Client: The site centres on a glutamine in a strand of the target, whose backbone pairs with the backbone of my nanobody. The target is a putative bacterial pterin-4-alpha-carbinolamine dehydratase.

Target sequence: MEKLRKEEAQDLIKRLKNWKLQDEQISAQWQFTDFTEAMVFINKVAILAERHGHHPEIFNVYNRVRLTLTTHDAGGLTQKDFDLAMAIDELLS

Starting nanobody: EVQLVESGGGLVQPGGSLRLSCAASGFSLTAFITYWVRQAPGKGLEWVSEIGPLPGSTKYADSVEGRFTISRDNAKNTLYLQMNSLRPEDTAVYYCAKGDFDRTDRKLESLSRGQGTLVTVSS

Backbone model:
């Protein structure tokens, strides 16, 4: 999987709802009603990650979740990062 | 810039219904907890209802449960409050409000909210 050029990543980020591009990574944040709802979301993300063969960094404290995606083997962003981010956005559509 | 614009208030008789709307911009309703709060004359802010990012993620104050329904339209980024079986005690200015990712307390007064919409329940 080839690392995306900056212009390609900037175009792809426009197709996402809550994600921000910074430092060869994309990240997004959500605030849920409580811890249980945050954990439901995280587990749904885990299912998508296994299907895609690609996994985010997951930060969680109580009702807050931040996800960060990058492709370590490529040293930056690839299409896999954006495909998974888009699928995650669809969970909440 | 975060903006919240409430509408749909008015005068209604006891037992009547109203639907409030809140048009949100500058953030996605699918990313933040959002609330309806109200302020009755001479009183402080009262939490009424909340909805989170996940479908079906709703909660209600005891005083309105069974009568009010919070919902949203993700495509329009609009929050709703359906109010049924209205009582004189529901008379208040109603505000929609957005959660703050960095805050762990729920200080209603510090939340981003709109200008409010007046609901008057009177004979």
């Amino acid at each position: 999987m080839e690392k995306l050029r900056k212009e390609e990543a900037q175009d792809l980020i426009k197709r996402l709802k809550n994600w921000k591009l910074q430092d060869e990574q994309i990240s997004a944040q959500w605030q849920f009603t409580d811890f249980t709802e945050a954990m439901v979301f995280i587990n749904k993300v885990a299912i998508l990650a296994e299907r895609h063969g690609h996994h985010p960094e997951i930060f969680n404290v109580y009702n807050r979740v931040r996800l960060t995606l990058t492709t370590h083997d490529a040293g930056g962003l690839t299409q896999k990062d954006f495909d998974l981010a888009m699928a995650i956005d669809e969970l909440l559509s | 810039e975060v903006q919240l614009v409430e509408s749909g208030g008015g005068l209604v008789q006891p037992g009547g219904s109203l639907r409030l709307s809140c048009a949100a911009s500058g953030f996605s309703l699918t990313a933040f907890i959002t609330y309806w709060v109200r302020q009755a004359p001479g009183k402080g802010l009262e939490w009424v209802s909340e909805i989170g990012p996940l479908p079906g993620s709703t909660k209600y104050a005891d005083s309105v449960e069974g009568r009010f329904t919070i919902s949203r339209d993700n495509a329009k980024n609009t929050l709703y409050l359906q109010m049924n079986s209205l009582r004189p005690e529901d008379t208040a200015v109603y505000y929609c409000a957005k959660g703050d990712f960095d805050r762990t307390d729920r200080k209603l007064e510090s939340l981003s909210r709109g200008q409010g919409t007046l609901v008057t329940v009177s004979s």

Consultant: Every structure and outcome here is computed, with no laboratory measurement behind it. Numbering runs sequentially along each chain, without an antibody scheme.

That glutamine is target Gln31, and its backbone partners are Ala31 and Ile33 in the binder's CDR1 loop. In CDR2, binder Pro53 and Leu54 cover a largely hydrophobic patch, while Phe101 in CDR3 lies against the target's strands. Each mutant is compared with the parent sequence, meaning the best design so far.

Client: Binder Pro53 rests on target Gln31, Phe32 and Leu92. Binder Phe101 meets target Gln29, Trp30 and Arg64, and binder Arg103 grazes target Gln31. What is predicted for binding with P53W+F101L+R103N?

Consultant: Decline, and a large one. The binder cannot be placed reliably, so there are no new contacts to interpret, and no single mutation can be blamed.

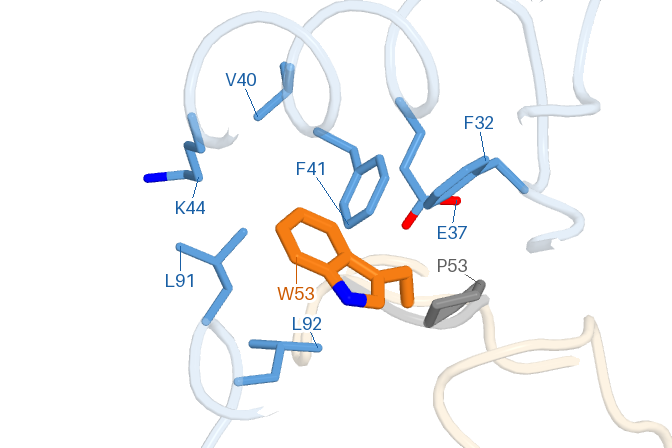
P53W near target Phe32, Glu37, Phe41 and Leu92, with the old side chain gray, the new one orange and target residues blue. Only one of the repeated predictions is pictured each time, with dashes for its possible hydrogen bonds; the discussion ignores those that don't recur across predictions.

Client: What would you anticipate from P53S alone, replacing that same proline?

Consultant: A large decline in predicted binding, again with no dependable placement. Serine is polar and more flexible, so it probably gives up both the ring's hydrophobic packing and its restraint on the loop.

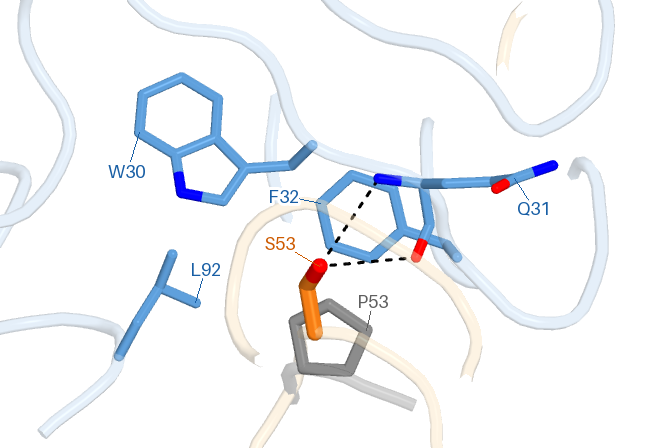
P53S beside target Trp30, Gln31, Phe32 and Leu92.

Client: Binder Asp100 has a backbone hydrogen bond to target Gln31. Does predicted binding rise after D100Y?

Consultant: No, it stays flat. The tyrosine lies against target Tyr62 instead, and binder Ala31 reaches target Trp30. However, binder Phe101 loses its packing with target Gln29 and Trp30 and its hydrogen bond to Arg64, so gains and losses may cancel.

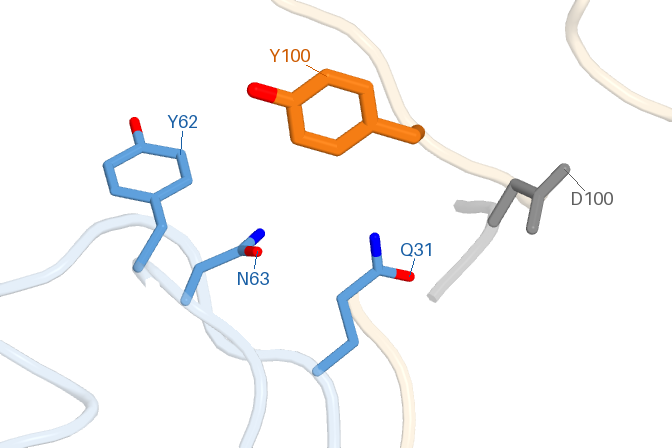
D100Y with target Gln31, Tyr62 and Asn63, the old binder overlaid on the new pose.

Client: Binder Leu29, in CDR1, has no lasting contact with the target. Does L29I lose or gain predicted affinity?

Consultant: Neither. Isoleucine also stays off the target, and swapping similar hydrophobic side chains probably leaves the loop much as it is.

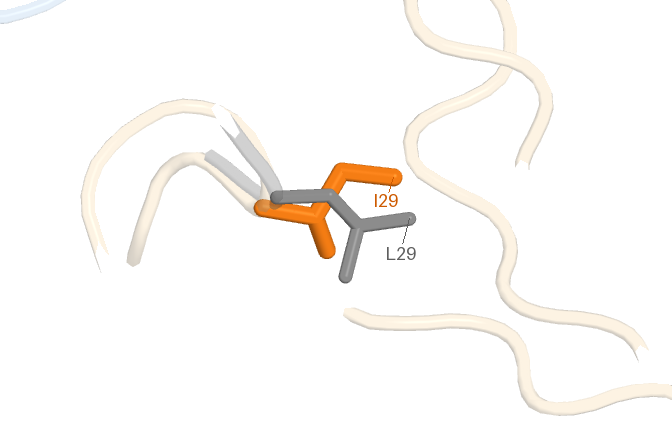
L29I, with no target residue near enough to draw.

Client: Binder Pro55, in CDR2, just brushes target Leu91. True or false: the P55M mutant and the parent sequence are predicted to bind about equally.

Consultant: True. Methionine lies against target Glu37 and forms a backbone hydrogen bond to it, and CDR1 gains some packing. That may be offset by losses elsewhere, including binder Pro53's contact with target Leu92 and binder Lys59's salt bridge to target Asp34.

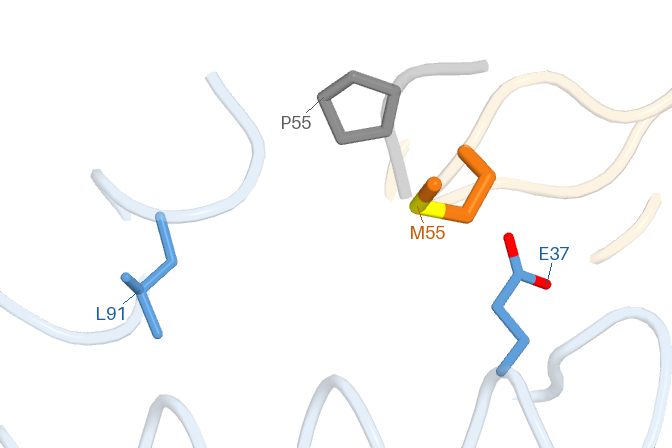
P55M beside target Glu37 and Leu91.

Client: Binder Ser28, in CDR1, makes no consistent target contact. True or false: with S28G, the nanobody is no longer expected to bind as well.

Consultant: False; it is expected to bind just as well. Glycine only skims target Asn18, which suggests a position at the rim with little to lose.

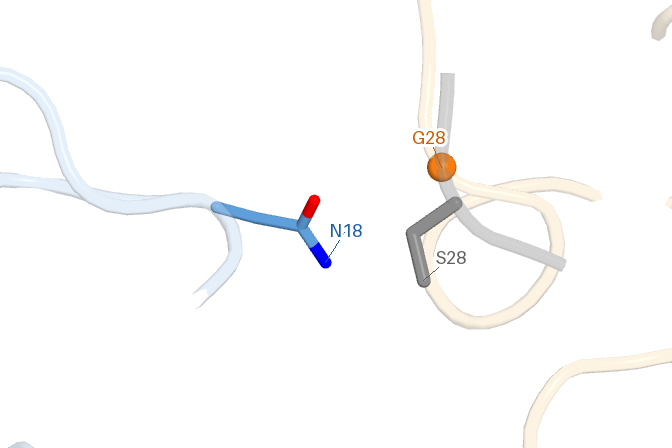
S28G near target Asn18.

Client: Binder Gly52, in CDR2, lightly touches target Thr33. Give me the predicted consequence of G52F.

Consultant: Decline. It is a steep one, and no trustworthy binding arrangement emerges. There may be no room for a ring so close to the target, or the loop may need glycine's backbone freedom.

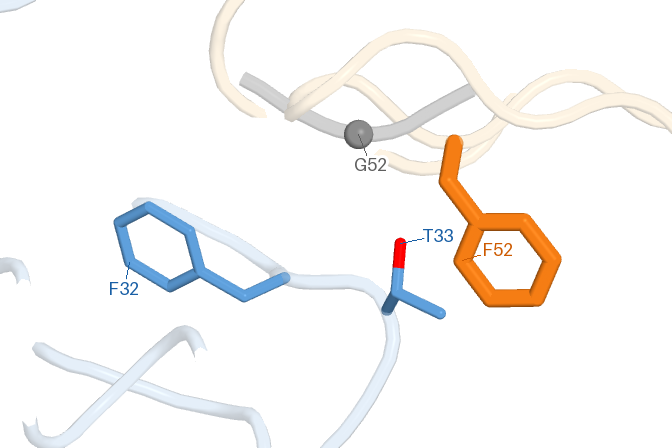
G52F beside target Phe32 and Thr33.

Client: Binder Thr30 grazes target Trp30 and Leu92, binder Ala31 pairs with target Gln31, and binder Phe101 lies on target Gln29, Trp30 and Arg64. What would you anticipate from T30I+A31L+F101Y?

Consultant: Essentially no change in predicted binding. The isoleucine settles against target Leu92, and the leucine meets target Asn18 and Trp30 while keeping the backbone pairing. The tyrosine holds target Gln29 and Arg64 but loses Trp30. Extra contacts bring no net benefit here, though opposing effects could be hidden.

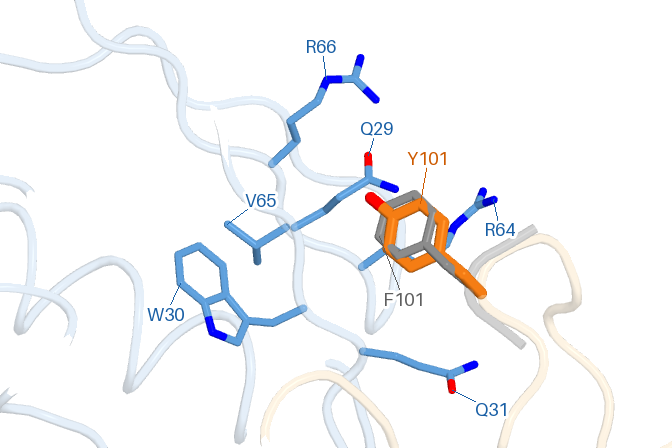
F101Y among target Gln29, Trp30, Arg64 and Arg66.

Client: Binder Lys59 forms the salt bridge with target Asp34. Does computed binding rise after K59L?

Consultant: No, it stays level. Leucine loses the bridge and finds no lasting replacement. The charge pair seems dispensable, perhaps because water competes for both partners.

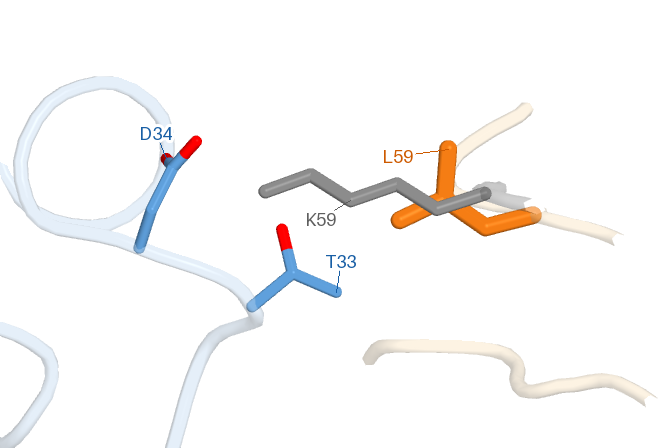
K59L near target Thr33 and Asp34.

Client: Besides its packing, binder Phe101 has a backbone hydrogen bond to target Arg64. Does F101Y alone lose or gain predicted affinity?

Consultant: It gains predicted affinity and becomes the parent sequence. Oddly, the tyrosine has no stable target contact. Meanwhile binder Leu54 and Ser57 gain hydrogen bonds to target Glu37, and binder Pro53 leaves target Leu92. The nanobody may be seated differently, but contacts at the mutated position do not explain the gain.

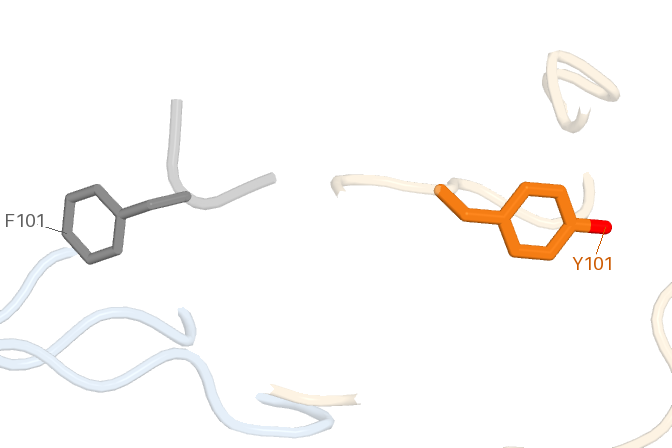
F101Y, with the old binder overlaid on the new pose and no target residue near enough to draw.

Client: Binder Leu54 sits against target Phe32, Glu37, Val40, Phe41 and Leu92. Binder Ala31 pairs with target Gln31, and binder Tyr101 is unengaged. True or false: A31S+L54F+Y101F and the parent sequence are predicted to bind about equally.

Consultant: False; the mutant is predicted to bind better, and it becomes the parent sequence. Binder Phe54 covers the same patch and also reaches target Lys44, though the backbone bond to target Glu37 goes. Binder Ser31 keeps the pairing, hydrogen-bonds to target Asn18 and leans on target Trp30.

The restored binder Phe101 spreads across target Gln29, Phe59, Arg64, Val65 and Arg66, with its backbone bond to Arg64 back. A larger ring at binder position 54 plausibly fills the hydrophobic patch better, but the credit belongs to the combination.

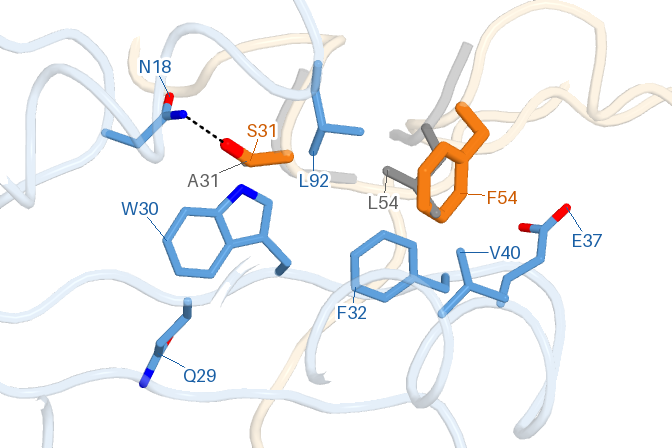
L54F and A31S with target Asn18, Trp30, Phe32, Glu37, Val40 and Leu92.

Client: Binder Ser57 now hydrogen-bonds to target Thr33 and Glu37. True or false: S57Y is expected to weaken binding.

Consultant: False; predicted binding holds steady. Tyrosine trades those bonds for packing against target Glu37, and binder Phe54 gains a backbone bond to that glutamate, which may compensate.

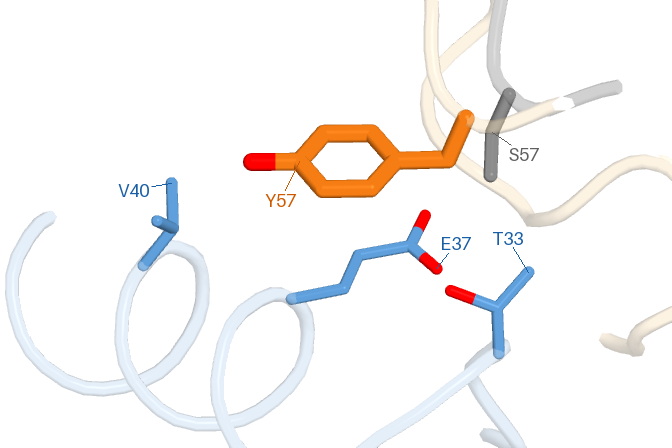
S57Y beside target Thr33, Glu37 and Val40.

Client: Binder Phe101 spans the strand surface around target Phe59 and Arg64. What is the predicted effect of F101H?

Consultant: Decline. Histidine keeps target Gln29 and Arg64, even adding a hydrogen bond to the glutamine, but loses target Phe59, Val65 and Arg66. The smaller, more polar ring apparently cannot make up for that lost packing.

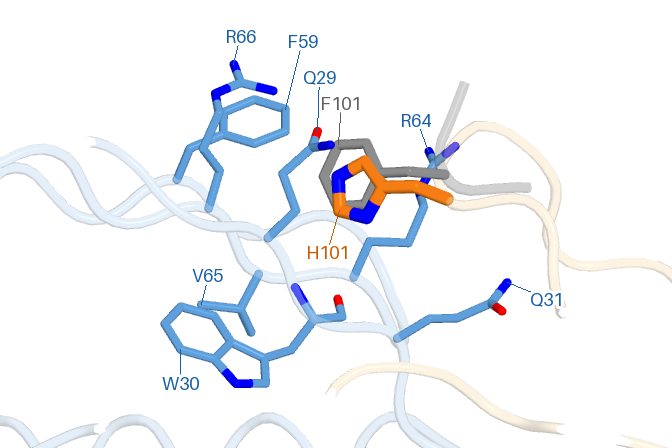
F101H among target Gln29, Phe59, Arg64, Val65 and Arg66.

Client: Binder Ser31 engages target Asn18, Trp30 and Gln31. The binder's own Phe32 rests on target Gln29 and Gln31, and its Arg106 skims target Tyr62. What would you anticipate from S31E+F32T+R106Y?

Consultant: Essentially unchanged binding in the prediction. The glutamate lies against target Asn18 and keeps the backbone pairing, the threonine hydrogen-bonds to target Gln31, and the tyrosine stays marginal. These CDR1 positions may be tolerant because the pairing relies on main-chain atoms.

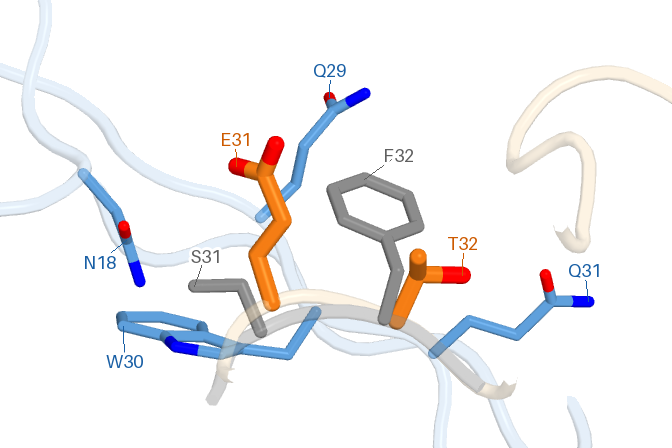
S31E and F32T beside target Asn18, Gln29, Trp30 and Gln31.

Client: Return to binder Phe101, with its reach to target Phe59, Val65 and Arg66. Does predicted binding rise after F101M?

Consultant: No, it falls. Methionine lies along target Gln29, Trp30, Gln31 and Arg64, missing the same residues as histidine. In this parent sequence, hydrophobicity alone seems insufficient without a broad, flat ring.

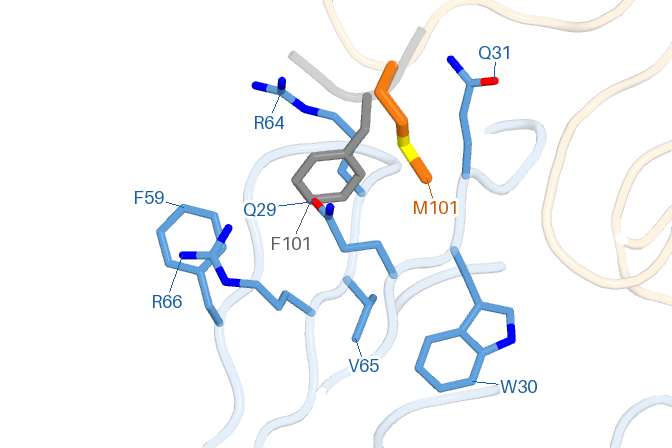
F101M among target Gln29, Trp30, Gln31, Phe59 and Arg64.

Client: Binder Thr104, in CDR3, hardly reaches target Arg64. Does T104D lose or gain modelled affinity?

Consultant: Neither. Aspartate forms a salt bridge with that arginine, but the cost of drawing water away from the charges may cancel the attraction.

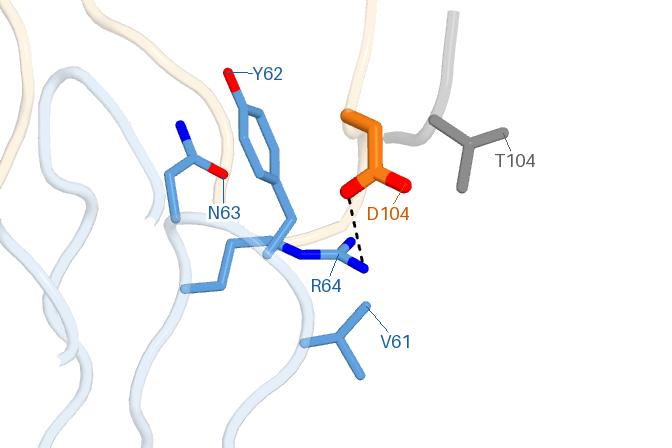
T104D near target Tyr62, Asn63 and Arg64, the old binder overlaid on the new pose.

Client: Binder Ile33 pairs with the backbone of target Gln31 and presses against target Gln31 and Thr33. True or false: I33V and the parent sequence are predicted to bind about equally.

Consultant: False; the mutant is predicted to bind better and is carried forward as the parent sequence. Valine keeps the pairing but contacts target Phe32 in place of Thr33, and binder Lys59 regains its bridge to target Asp34. Still beta-branched and suited to a strand, but a carbon smaller, valine may fit more snugly.

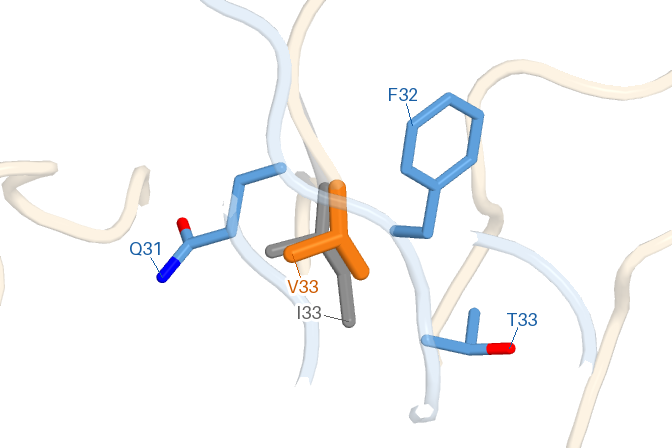
I33V against target Gln31, Phe32 and Thr33.

Client: Binder Ser31 leans on target Trp30. Binder Val33 and Pro53 both touch target Gln31 and Phe32, and the proline also reaches target Leu92. True or false: with S31G+V33W+P53L, the nanobody is no longer expected to bind as well.

Consultant: True, it is expected to bind far less well. The backbone pairing survives, but glycine loses target Trp30, and neither tryptophan nor leucine packs against target Gln31, though both touch its neighbours. Binder Phe101 also loses target Phe59. Added bulk may distort the centre of the interface, although the mutations cannot be judged separately.

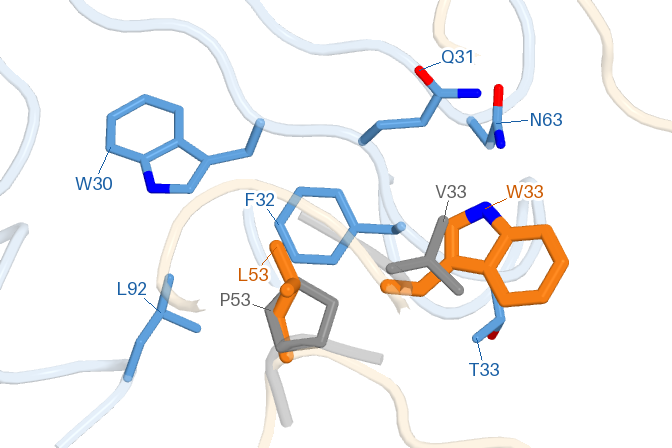
P53L and V33W with target Trp30, Gln31, Phe32, Thr33 and Leu92.

Client: Binder Val33 touches target Gln31 and Phe32, binder Ser57 hydrogen-bonds to target Glu37, and binder Phe101 covers the strands. What is predicted for V33I+S57G+F101W?

Consultant: Decline. Isoleucine shifts back to target Thr33, glycine loses the bond to target Glu37, and tryptophan keeps all of phenylalanine's partners. Undoing the favourable valine probably contributes, but the share of each mutation is unknown.

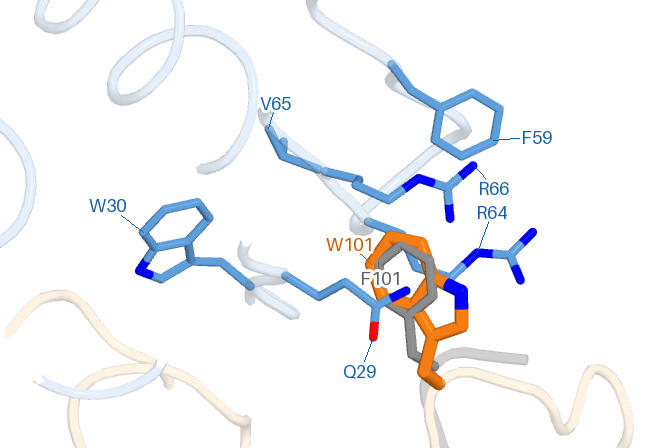
F101W among target Gln29, Phe59, Arg64, Val65 and Arg66.

Client: Which design comes out best overall?

Consultant: The one carrying A31S+I33V+L54F, with binder position 101 back at its original phenylalanine. It is predicted to bind far better than the starting nanobody, and its interface is modelled with confidence.

Its sequence: EVQLVESGGGLVQPGGSLRLSCAASGFSLTSFVTYWVRQAPGKGLEWVSEIGPFPGSTKYADSVEGRFTISRDNAKNTLYLQMNSLRPEDTAVYYCAKGDFDRTDRKLESLSRGQGTLVTVSS

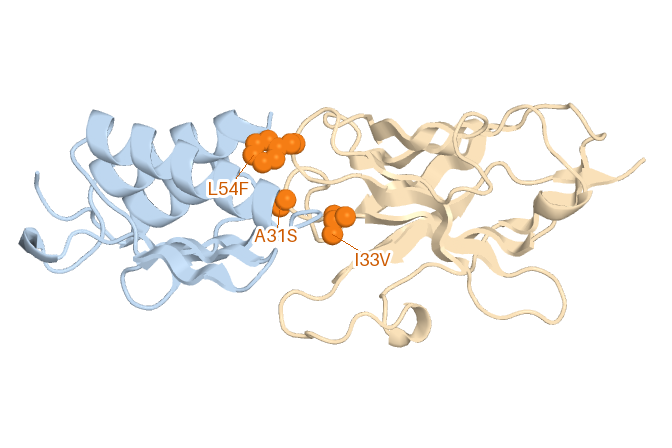
The final complex, with the target pale blue, the binder pale orange and side chains that differ from the start as orange spheres.

Client: So what does this target want from a binder?

Consultant: The predictions favor backbone pairing between target Gln31 and binder positions 31 and 33. Position 31 accepts varied side chains, while 33 does better with compact valine than with isoleucine. Beside them, keep binder Gly52 and Pro53, and put a large hydrophobic residue at 54 against target Phe32, Val40, Phe41 and Leu92. Phenylalanine serves there in the best design, though its effect is never isolated.

At binder position 101, phenylalanine covers the strands around target Phe59 and Arg64, and is favored over histidine or methionine. Tyrosine's benefit in the starting design shows that this preference depends on context.

Expect little from rim mutations or from salt bridges to target Asp34 and Arg64. Above all, the predictions argue against replacing binder Pro53 or adding bulk at binder position 52, and probably at 33.